# Editing an antibody interface against a STAS domain protein

The site on this STAS domain-containing protein from Actinomycetes poses a mixed chemical problem. Acidic loops and exposed tyrosines lie beside helices bearing leucines, a methionine and small hydroxyl groups, so a binder must accommodate both charged and nonpolar surface.

Target sequence: MSLTWTTPQPGVARVHVAGDLDYDSADALTSGVDDRVRIGDLRELRVDCSDLAYCDSYGLSSLLMVRRRTASAGVPMHLDNRGPGLERLLRVTKTLDHLTGGTAGVREEQFDS

Starting antibody Fv: VH: EVQLVESGGGLVQPGGSLRLSCAASGFTFDDYSVSWVRQAPGKGLEWVATIFLRNGKTYYLDSVKGRFTISRDSSKNTLYLQMNSLRAEDTAVYYCAPGKYVGMGYWGQGTLVTVSS VL: DIQMTQSPSSLSASVGDRVTITCKASQNIGYLLAWYQQKPGKAPKTLIYLAAFLYTGVPSRFSGSGSGTDFTLTISSLQPEDFATYFCLQDRPKPSTFGQGTKVEIK

Here is the predicted structure of the unmutated complex.
């Protein structure tokens, strides 16, 4: 798995995720996001899933951790260019709305709605 | 319909060997993680081994490392647990538990292994 | 290795009671915590995965919460079919470790 970080505009971070997000690679994404949130100037995170070849429950756990980190910092998160495999994972696990439907970082009412 | 059947359990003397099978229907193991979990009579659950079929990496409980080996027959959609040098403490019901979207998401009915003289 | 400590080891409750079971990890495990139900002589059944998400077919009276080290399984209104033993599982890093179990019995 490889991560490529870009800044398409001030305050926006884009991370291109290529390969497998899984048991071995899950920490790399979470750590990279945590580093960017710590800087304190991040206003939006874009996760580009166009070359994400595989994601399992361990990869999903890292996406949930990223969602938690960005929500705590008031930073909206987007999962761009999701392929059919990732879409199915998010639908079967019922995490799609949580990861894409709520406005991360503006106001998060609670986890249970 | 998804089904998962463990087999190959039985009575064996200490130092003996058994090969457990985990056969799946209604889905294929490709890209799954598959774990073996055991439960001694009247005891809790103990993880034994995992294979990540996407990359072939395997992990084993320290006490079974070098004695137990996970293998696959992709032509039959079946995983095996080869158990060598069996000990009395290996006596348990053995479950096969695949997971892709959920770690250990689905569990078979288990197969009993009894190691005694 | 990560130790998972469940509390309580057993409890007695009546139908309709709210039941809370906790699981504490010796290290931060993020969200990689699952809950299982097991009845005597039967295979475990998945209830909750990723700390909080209901597995398919599990009644909505079950819920999970927590992250990091402290996790909770709640049954909002206990039903007769809920008398069983419950296990938590930490699944990353390997070795995966189960809690010792919590037996929920009829009062």
């Amino acid at each position: 798995m490889s991560l490529t970080w870009t800044t398409p505009q001030p305050g926006v971070a884009r991370v291109h995720v290529a390969g497998d997000l899984d048991y071995d690679s899950a920490d790399a994404l979470t750590s990279g996001v945590d580093d960017r949130v710590r800087i304190g100037d991040l206003r939006e995170l874009r996760v580009d899933c166009s070359d994400l070849a595989y994601c399992d429950s361990y990869g999903l756990s890292s996406l949930l951790m990223v969602r938690r980190r960005t929500a705590s910092a008031g930073v909206p998160m987007h999962l761009d260019n999701r392929g059919p495999g990732l879409e199915r994972l998010l639908r079967v696990t019922k995490t799609l709305d949580h990861l894409t439907g709520g406005t991360a970082g503006v106001r998060e009412e609670q986890f249970d709605s | 319909e998804v089904q998962l059947v463990e087999s190959g359990g039985g009575l064996v003397q200490p130092g003996g060997s058994l090969r457990l099978s985990c056969a799946a229907s209604g889905f294929t193991f490709d890209d799954y993680s598959v774990s073996w979990v055991r439960q001694a009579p009247g005891k809790g659950l103990e993880w034994v081994a995992t294979i990540f079929l996407r990359n072939g990496k395997t992990y084993y409980l320290d006490s079974v490392k070098g004695r137990f080996t996970i293998s696959r027959d992709s032509s039959k959609n079946t995983l095996y647990l080869q158990m060598n040098s069996l000990r009395a403490e290996d006596t348990a019901v053995y479950y096969c538990a695949p997971g892709k979207y959920v770690g250990m998401g689905y569990w078979g009915q288990g197969t009993l292994v009894t190691v005694s003289s | 290795d990560i130790q998972m400590t469940q509390s309580p080891s057993s409890l007695s409750a009546s139908v309709g009671d709210r039941v809370t079971i906790t699981c504490k990890a010796s290290q931060n495990i993020g969200y990689l915590l699952a809950w299982y139900q097991q009845k005597p002589g039967k295979a475990p059944k998945t209830l909750i995965y990723l700390a909080a998400f209901l597995y398919t077919g599990v009644p909505s009276r079950f819920s999970g919460s927590g992250s990091g080290t402290d996790f909770t399984l709640t049954i909002s209104s206990l039903q007769p079919e809920d008398f069983a033993t419950y296990f938590c599982l930490q699944d990353r890093p390997k070795p995966s470790t189960f809690g010792q179990g919590t037996k929920v019995e009829i009062k």

All structures and binding changes are computed, not measured, and reflect how a structure predictor rates each variant's interface. Numbering is sequential along each chain, and antibody residues are marked heavy or light. Each candidate is built on and compared with the template, the best design so far.

## Heavy F52L + heavy Y101K

Heavy F52 packs against target Y23 and Y58, and heavy Y101 against target L89 and V92. The candidate ranks far lower. The leucine keeps only Y23, and the lysine loses V92 while its backbone bonds to target S57. Reduced aromatic packing at either position may be responsible.

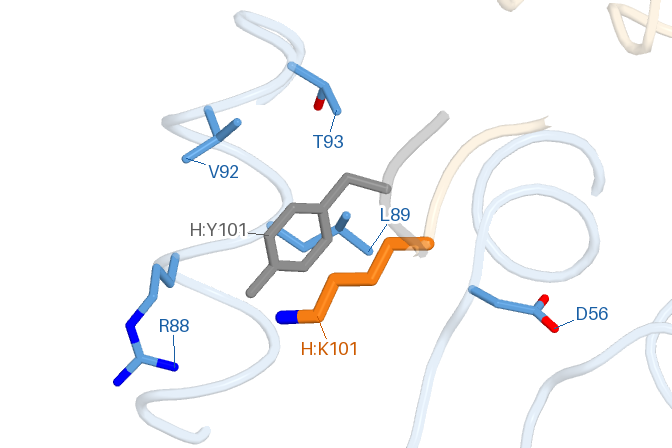
Heavy Y101K near target L89 and V92, with the old side chain gray, the new one orange and target residues blue. Dashes in these pictures mark polar contacts in a single prediction; the text follows the consensus of the predictions, so the two can differ.

## Heavy Y101W + light P93A

Heavy Y101 lies on target L89 and V92, while light P93 grazes target Y23. The prediction is essentially unchanged, and the template stays. Tryptophan keeps both contacts and adds target T93, suggesting room for a larger ring, while alanine remains peripheral.

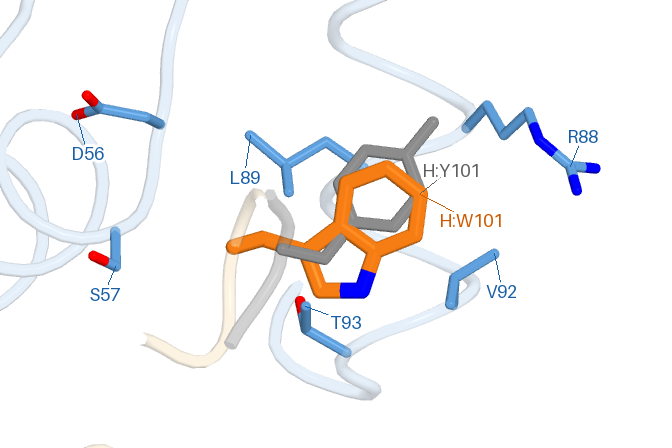
Heavy Y101W near target L89, V92 and T93.

## Heavy K100D + light A52V

Heavy K100 shares a backbone hydrogen bond with target S57, and light A52 touches target F111. The pair is computed to be favorable and becomes the template. Neither new residue holds a steady contact, but light Y31 gains target S61 and light L50 gains S57, so the benefit may be indirect.

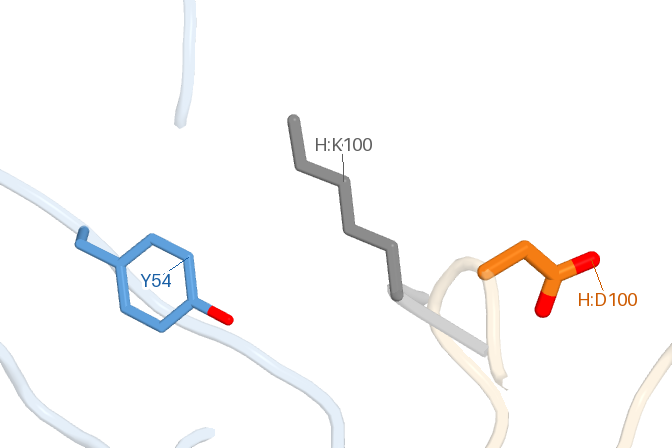
Heavy K100D near target Y54.

## Heavy D31N + heavy F52W

The backbone of heavy D31 bonds to target Y54, and heavy F52 contacts target Y23 and Y58. This candidate comes out far behind in the prediction. Asparagine preserves the bond, whereas tryptophan trades Y23 for target D56, making the bulkier ring the likelier cause.

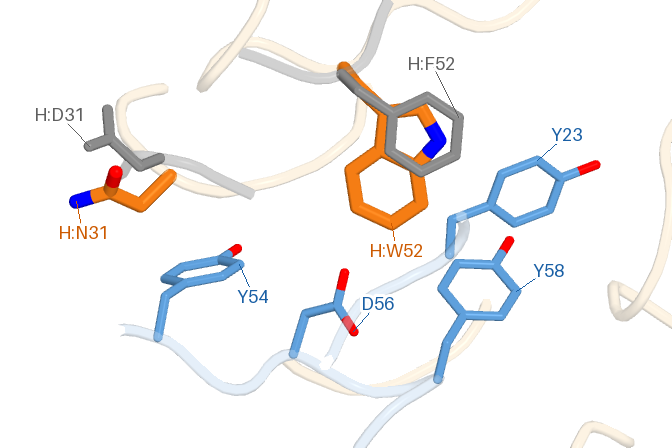
Heavy F52W + heavy D31N near target Y23, Y54, D56 and Y58.

## Light G30N + light V52L

Light G30 only brushes target S61 and M65, and light V52 has no stable partner. The candidate ranks higher, and both edits carry forward. Asparagine packs against M65 and leucine reaches target H98, so the longer side chains plausibly extend the interface.

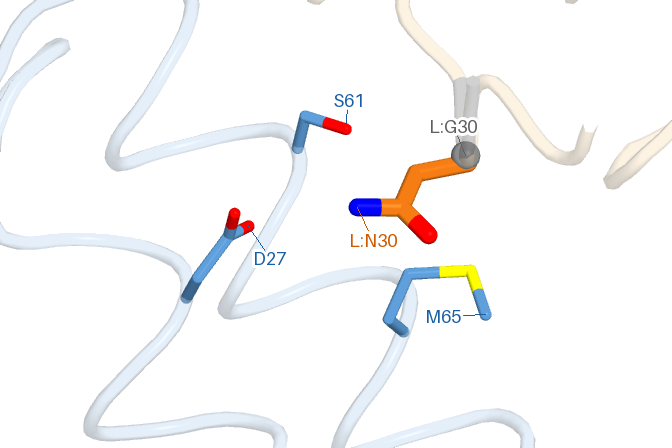
Light G30N near target S61 and M65.

## Heavy F52Y + heavy N55G + heavy Y59D + light R92K

Heavy F52 contacts target Y23 and Y58, heavy Y59 also meets Y23, and heavy N55 skims target D22 and D24. Light R92 forms a salt bridge with target D27. By the score, the combination is greatly inferior. All three heavy positions disengage, and lysine fails to keep the bridge despite its charge. The losses cannot be weighed separately.

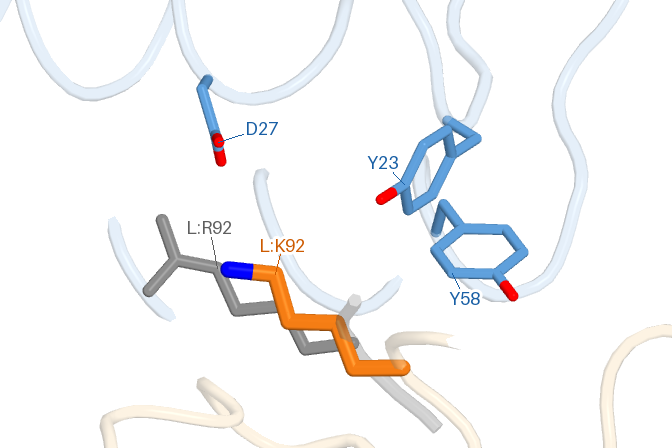
Light R92K near target Y23, D27 and Y58.

## Heavy F52E + light Y49G

Heavy F52 rests on target Y23 and Y58. Light Y49, a framework residue, packs against target T93 and bonds to its backbone. The edits are computed to be strongly unfavorable. Neither replacement keeps a steady contact, probably because glycine has no reach and glutamate poorly replaces a ring near acidic loops.

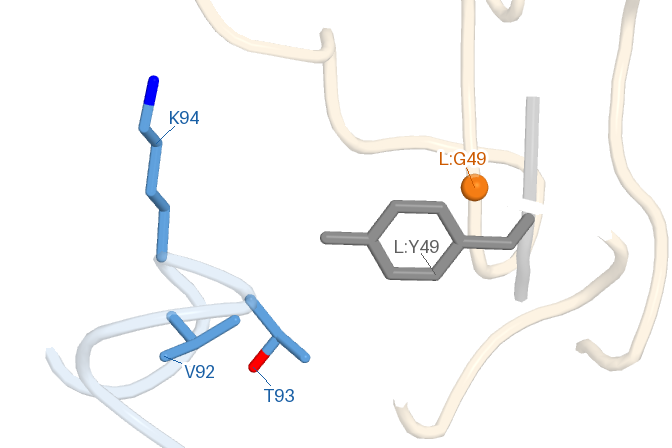
Light Y49G near target V92, T93 and K94.

## Heavy V102S + light N30M + light L52T + light D91M

Heavy V102 grazes target S57. Light N30 touches target M65, light L52 touches target H98, and light D91 hydrogen-bonds to target Y58 through side chain and backbone. The candidate ranks much lower. Serine stays marginal and the M65 contact survives, but H98 and the side-chain bond to Y58 are lost, and either loss could contribute.

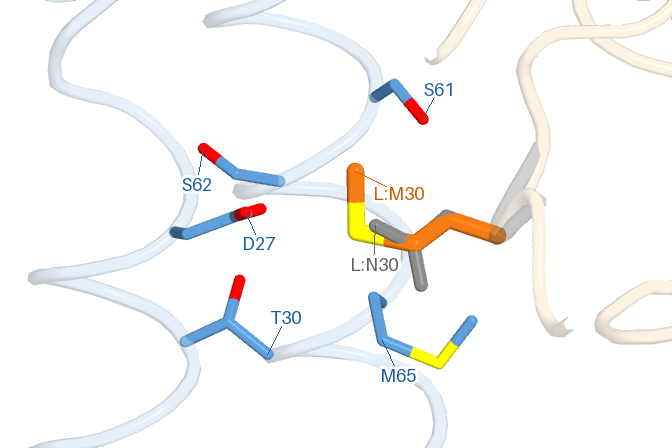
Light N30M near target S61, S62 and M65.

## Heavy N55G + light R92M

Heavy N55 sits at the fringe of target D22 and D24, while light R92 pairs with target D27. The prediction puts this candidate far behind. Glycine makes no steady contact, and neutral methionine cannot form the salt bridge. That lost charge pair is the clearer explanation, although glycine could also loosen its loop.

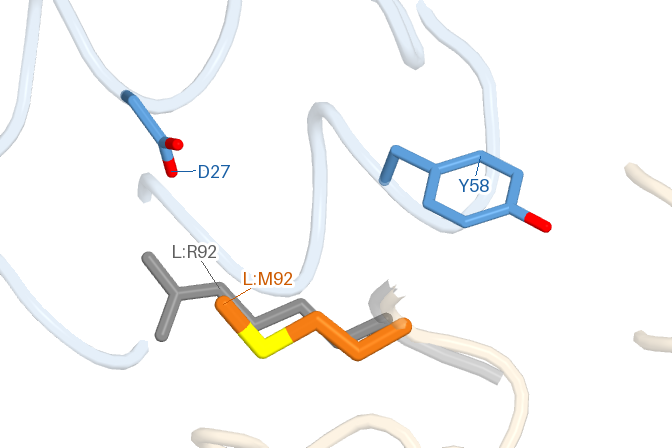
Light R92M near target D27 and Y58.

## Heavy Y101N + light L52Y

Heavy Y101 covers target L89, V92 and T93, and light L52 meets target H98. The result is far inferior by the score. Asparagine leaves its patch, while tyrosine shifts to target Q110, F111 and D112, and light Y49 loses its bond to T93. Contacts with the target's tail apparently fail to compensate.

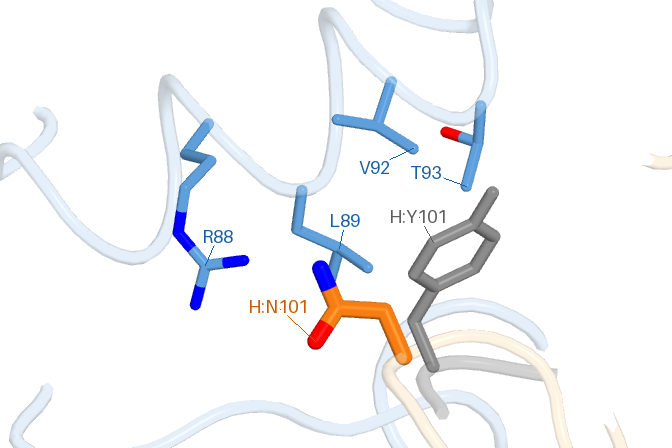
Heavy Y101N near target L89, V92 and T93.

## Heavy F52L + light Y31F

Heavy F52 spans target Y23 and Y58, and light Y31 lies along target S61, L64, M65 and R68. The candidate ranks far below the template. Phenylalanine retains all of the tyrosine's contacts, but leucine again loses Y58, which points toward the heavy edit.

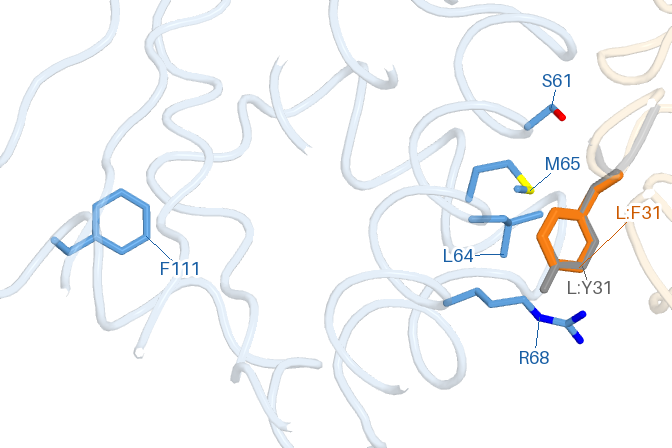
Light Y31F near target S61, L64, M65 and R68.

## Light L52Q + light F53N

Light L52 contacts target H98, and light F53 packs across target L64, K94, T95 and H98. The pair is computed to be highly unfavorable. Glutamine turns to target Q110 and F111, and asparagine bonds to the backbone of target T93. These contacts seem a poor exchange for broad ring packing.

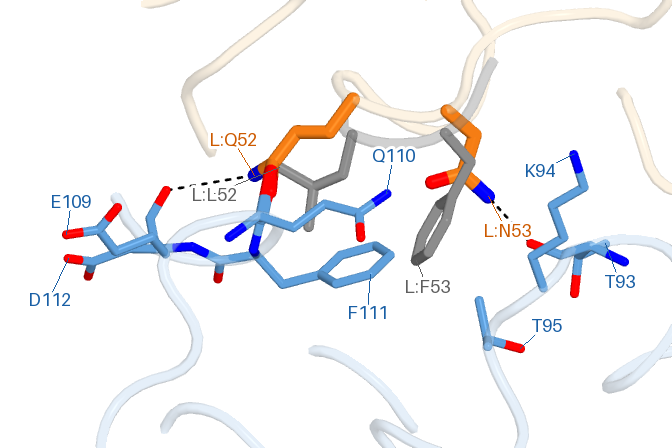
Light F53N + light L52Q near target T93, K94, T95, Q110 and F111.

## Light Y49L + light L52I

Light Y49 packs on and bonds to target T93, while light L52 touches target H98. This candidate comes out behind in the prediction. Leucine loses T93, and isoleucine merely brushes target F111. Nonpolar character alone appears insufficient here.

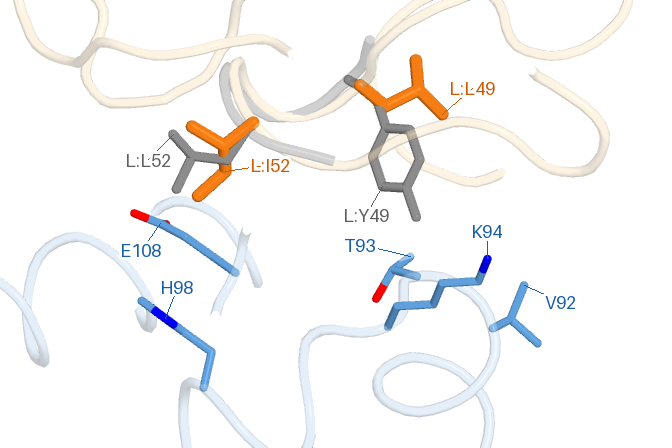
Light Y49L + light L52I near target T93, K94 and H98.

## Light L32H + light R92L

Light L32 packs against target S57, Y58 and S61, and light R92 bridges to target D27. The ranking falls sharply. Histidine bonds to S61 and leucine packs on target Y23 and Y58, but the bridge disappears. Heavy D100 also approaches target D56, so like-charge repulsion may add to the cost.

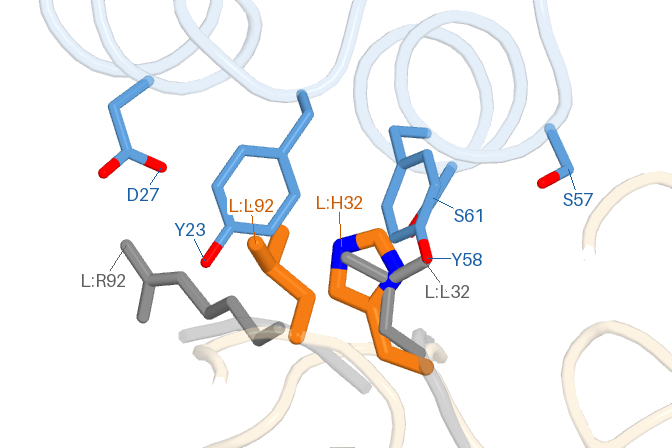
Light L32H + light R92L near target Y23, D27, Y58 and S61.

## Light Y31W + light P93E

Light Y31 contacts target S61, L64, M65 and R68, and light P93 skims target Y23. The candidate is inferior by the score. Tryptophan loses S61, including the backbone hydrogen bond. Glutamate gains no partner and may be unwelcome near target D27.

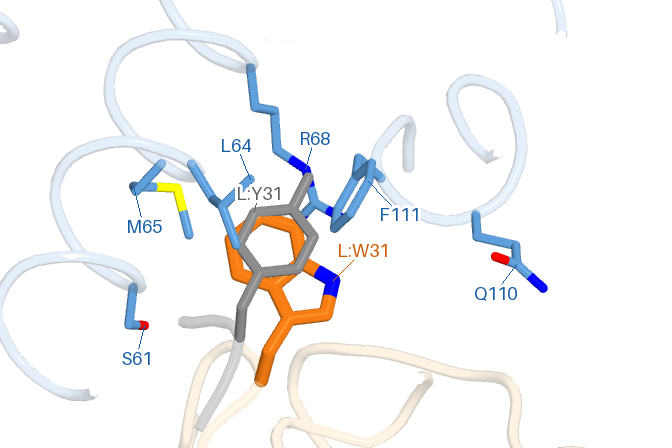
Light Y31W near target S61, L64, M65 and R68.

## Heavy Y101H + light I29V + light L32N + light P93R

Heavy Y101 packs against target L89, V92 and T93, and light L32 against target S57, Y58 and S61. Light I29 has no steady contact, and light P93 grazes target Y23. The candidate comes out ahead in the prediction and becomes the template. Arginine adds a salt bridge to target D27 and asparagine bonds to S61, while histidine and valine make only glancing contacts. The polar gains may outweigh the lost packing, but no edit is isolated.

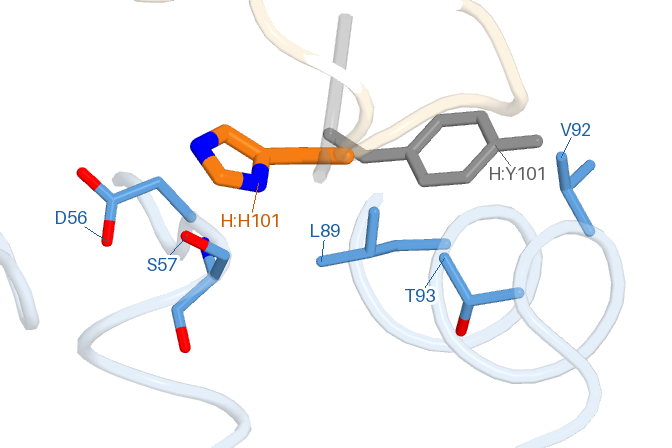
Heavy Y101H near target L89, V92 and T93.

## Heavy R54N + light L50I

Heavy R54 forms a salt bridge with target D20 and packs on target Y54. Light L50 contacts target S57, L60, S61 and L64. The edits are computed to be unfavorable. Asparagine keeps Y54 but substitutes hydrogen bonds to D20 and target D22 for the bridge, and isoleucine loses L64. Either change could explain the decline.

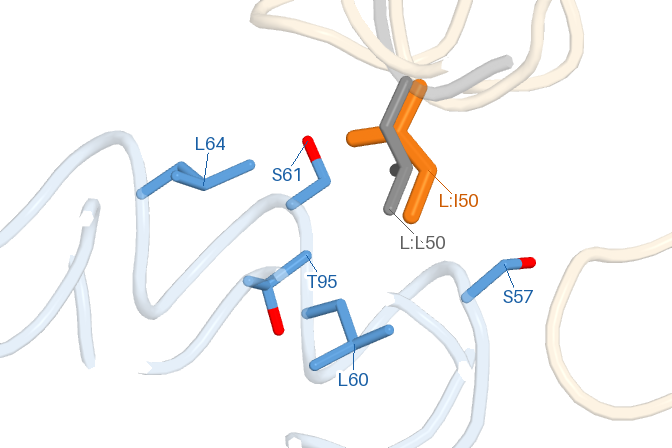
Light L50I near target S57, L60, S61 and L64.

## Heavy Y32I + heavy Y59T

Heavy Y32 lightly touches target Y54, and heavy Y59 packs against target Y23. The candidate ranks about level, so the template stands. Isoleucine remains marginal and threonine loses Y23, suggesting that neither ring is essential.

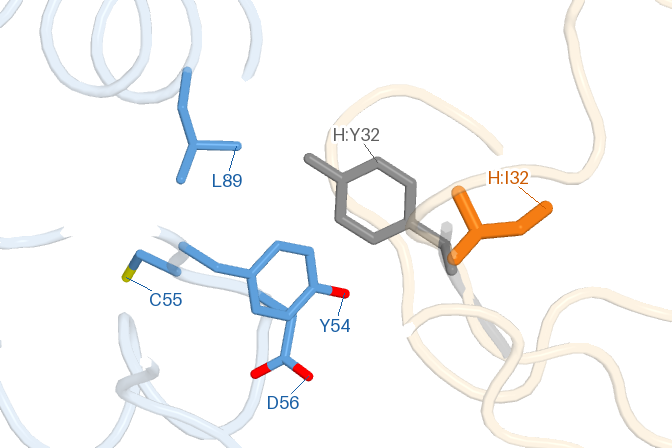
Heavy Y32I near target Y54 and D56.

## The resulting design

The best design combines heavy K100D + Y101H with light I29V + G30N + L32N + A52L + P93R. It ranks far higher than the start, with a confidently predicted interface.

Final sequence: VH: EVQLVESGGGLVQPGGSLRLSCAASGFTFDDYSVSWVRQAPGKGLEWVATIFLRNGKTYYLDSVKGRFTISRDSSKNTLYLQMNSLRAEDTAVYYCAPGDHVGMGYWGQGTLVTVSS VL: DIQMTQSPSSLSASVGDRVTITCKASQNVNYNLAWYQQKPGKAPKTLIYLALFLYTGVPSRFSGSGSGTDFTLTISSLQPEDFATYFCLQDRRKPSTFGQGTKVEIK

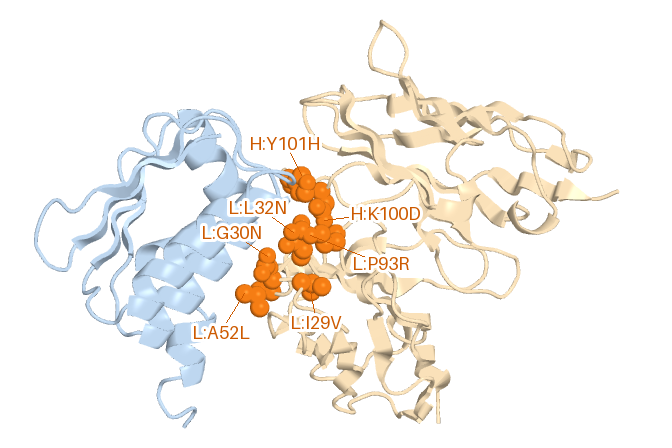
The final complex, with the target pale blue, the binder pale orange and side chains that differ from the start as orange spheres.

## What the target wants

Because every candidate combines edits, preferences at single positions are inferences. The predictions favor positive charge facing the acidic residues: arginines at light 92 and 93 for target D27, heavy R54 for target D20, and heavy K57 for target D24.

They also favor phenylalanine at heavy 52 against target Y23 and Y58, with light D91 and K94 hydrogen-bonding to Y58. Along the helices, light Y31, L50 and F53 supply packing around target L64, light Y49 holds target T93, and asparagines at light 30 and 32 meet target M65 and S61. Heavy 101 accepts several aromatic rings, and leucine is the preferred residue at light 52, although it holds no steady contact in the final model.

The predictions argue against replacing heavy F52, light R92 or light Y49, even with similar residues, since every candidate doing so ranks lower. They likewise discourage acidic residues near target D27 and trading helix packing for contacts with the target's tail.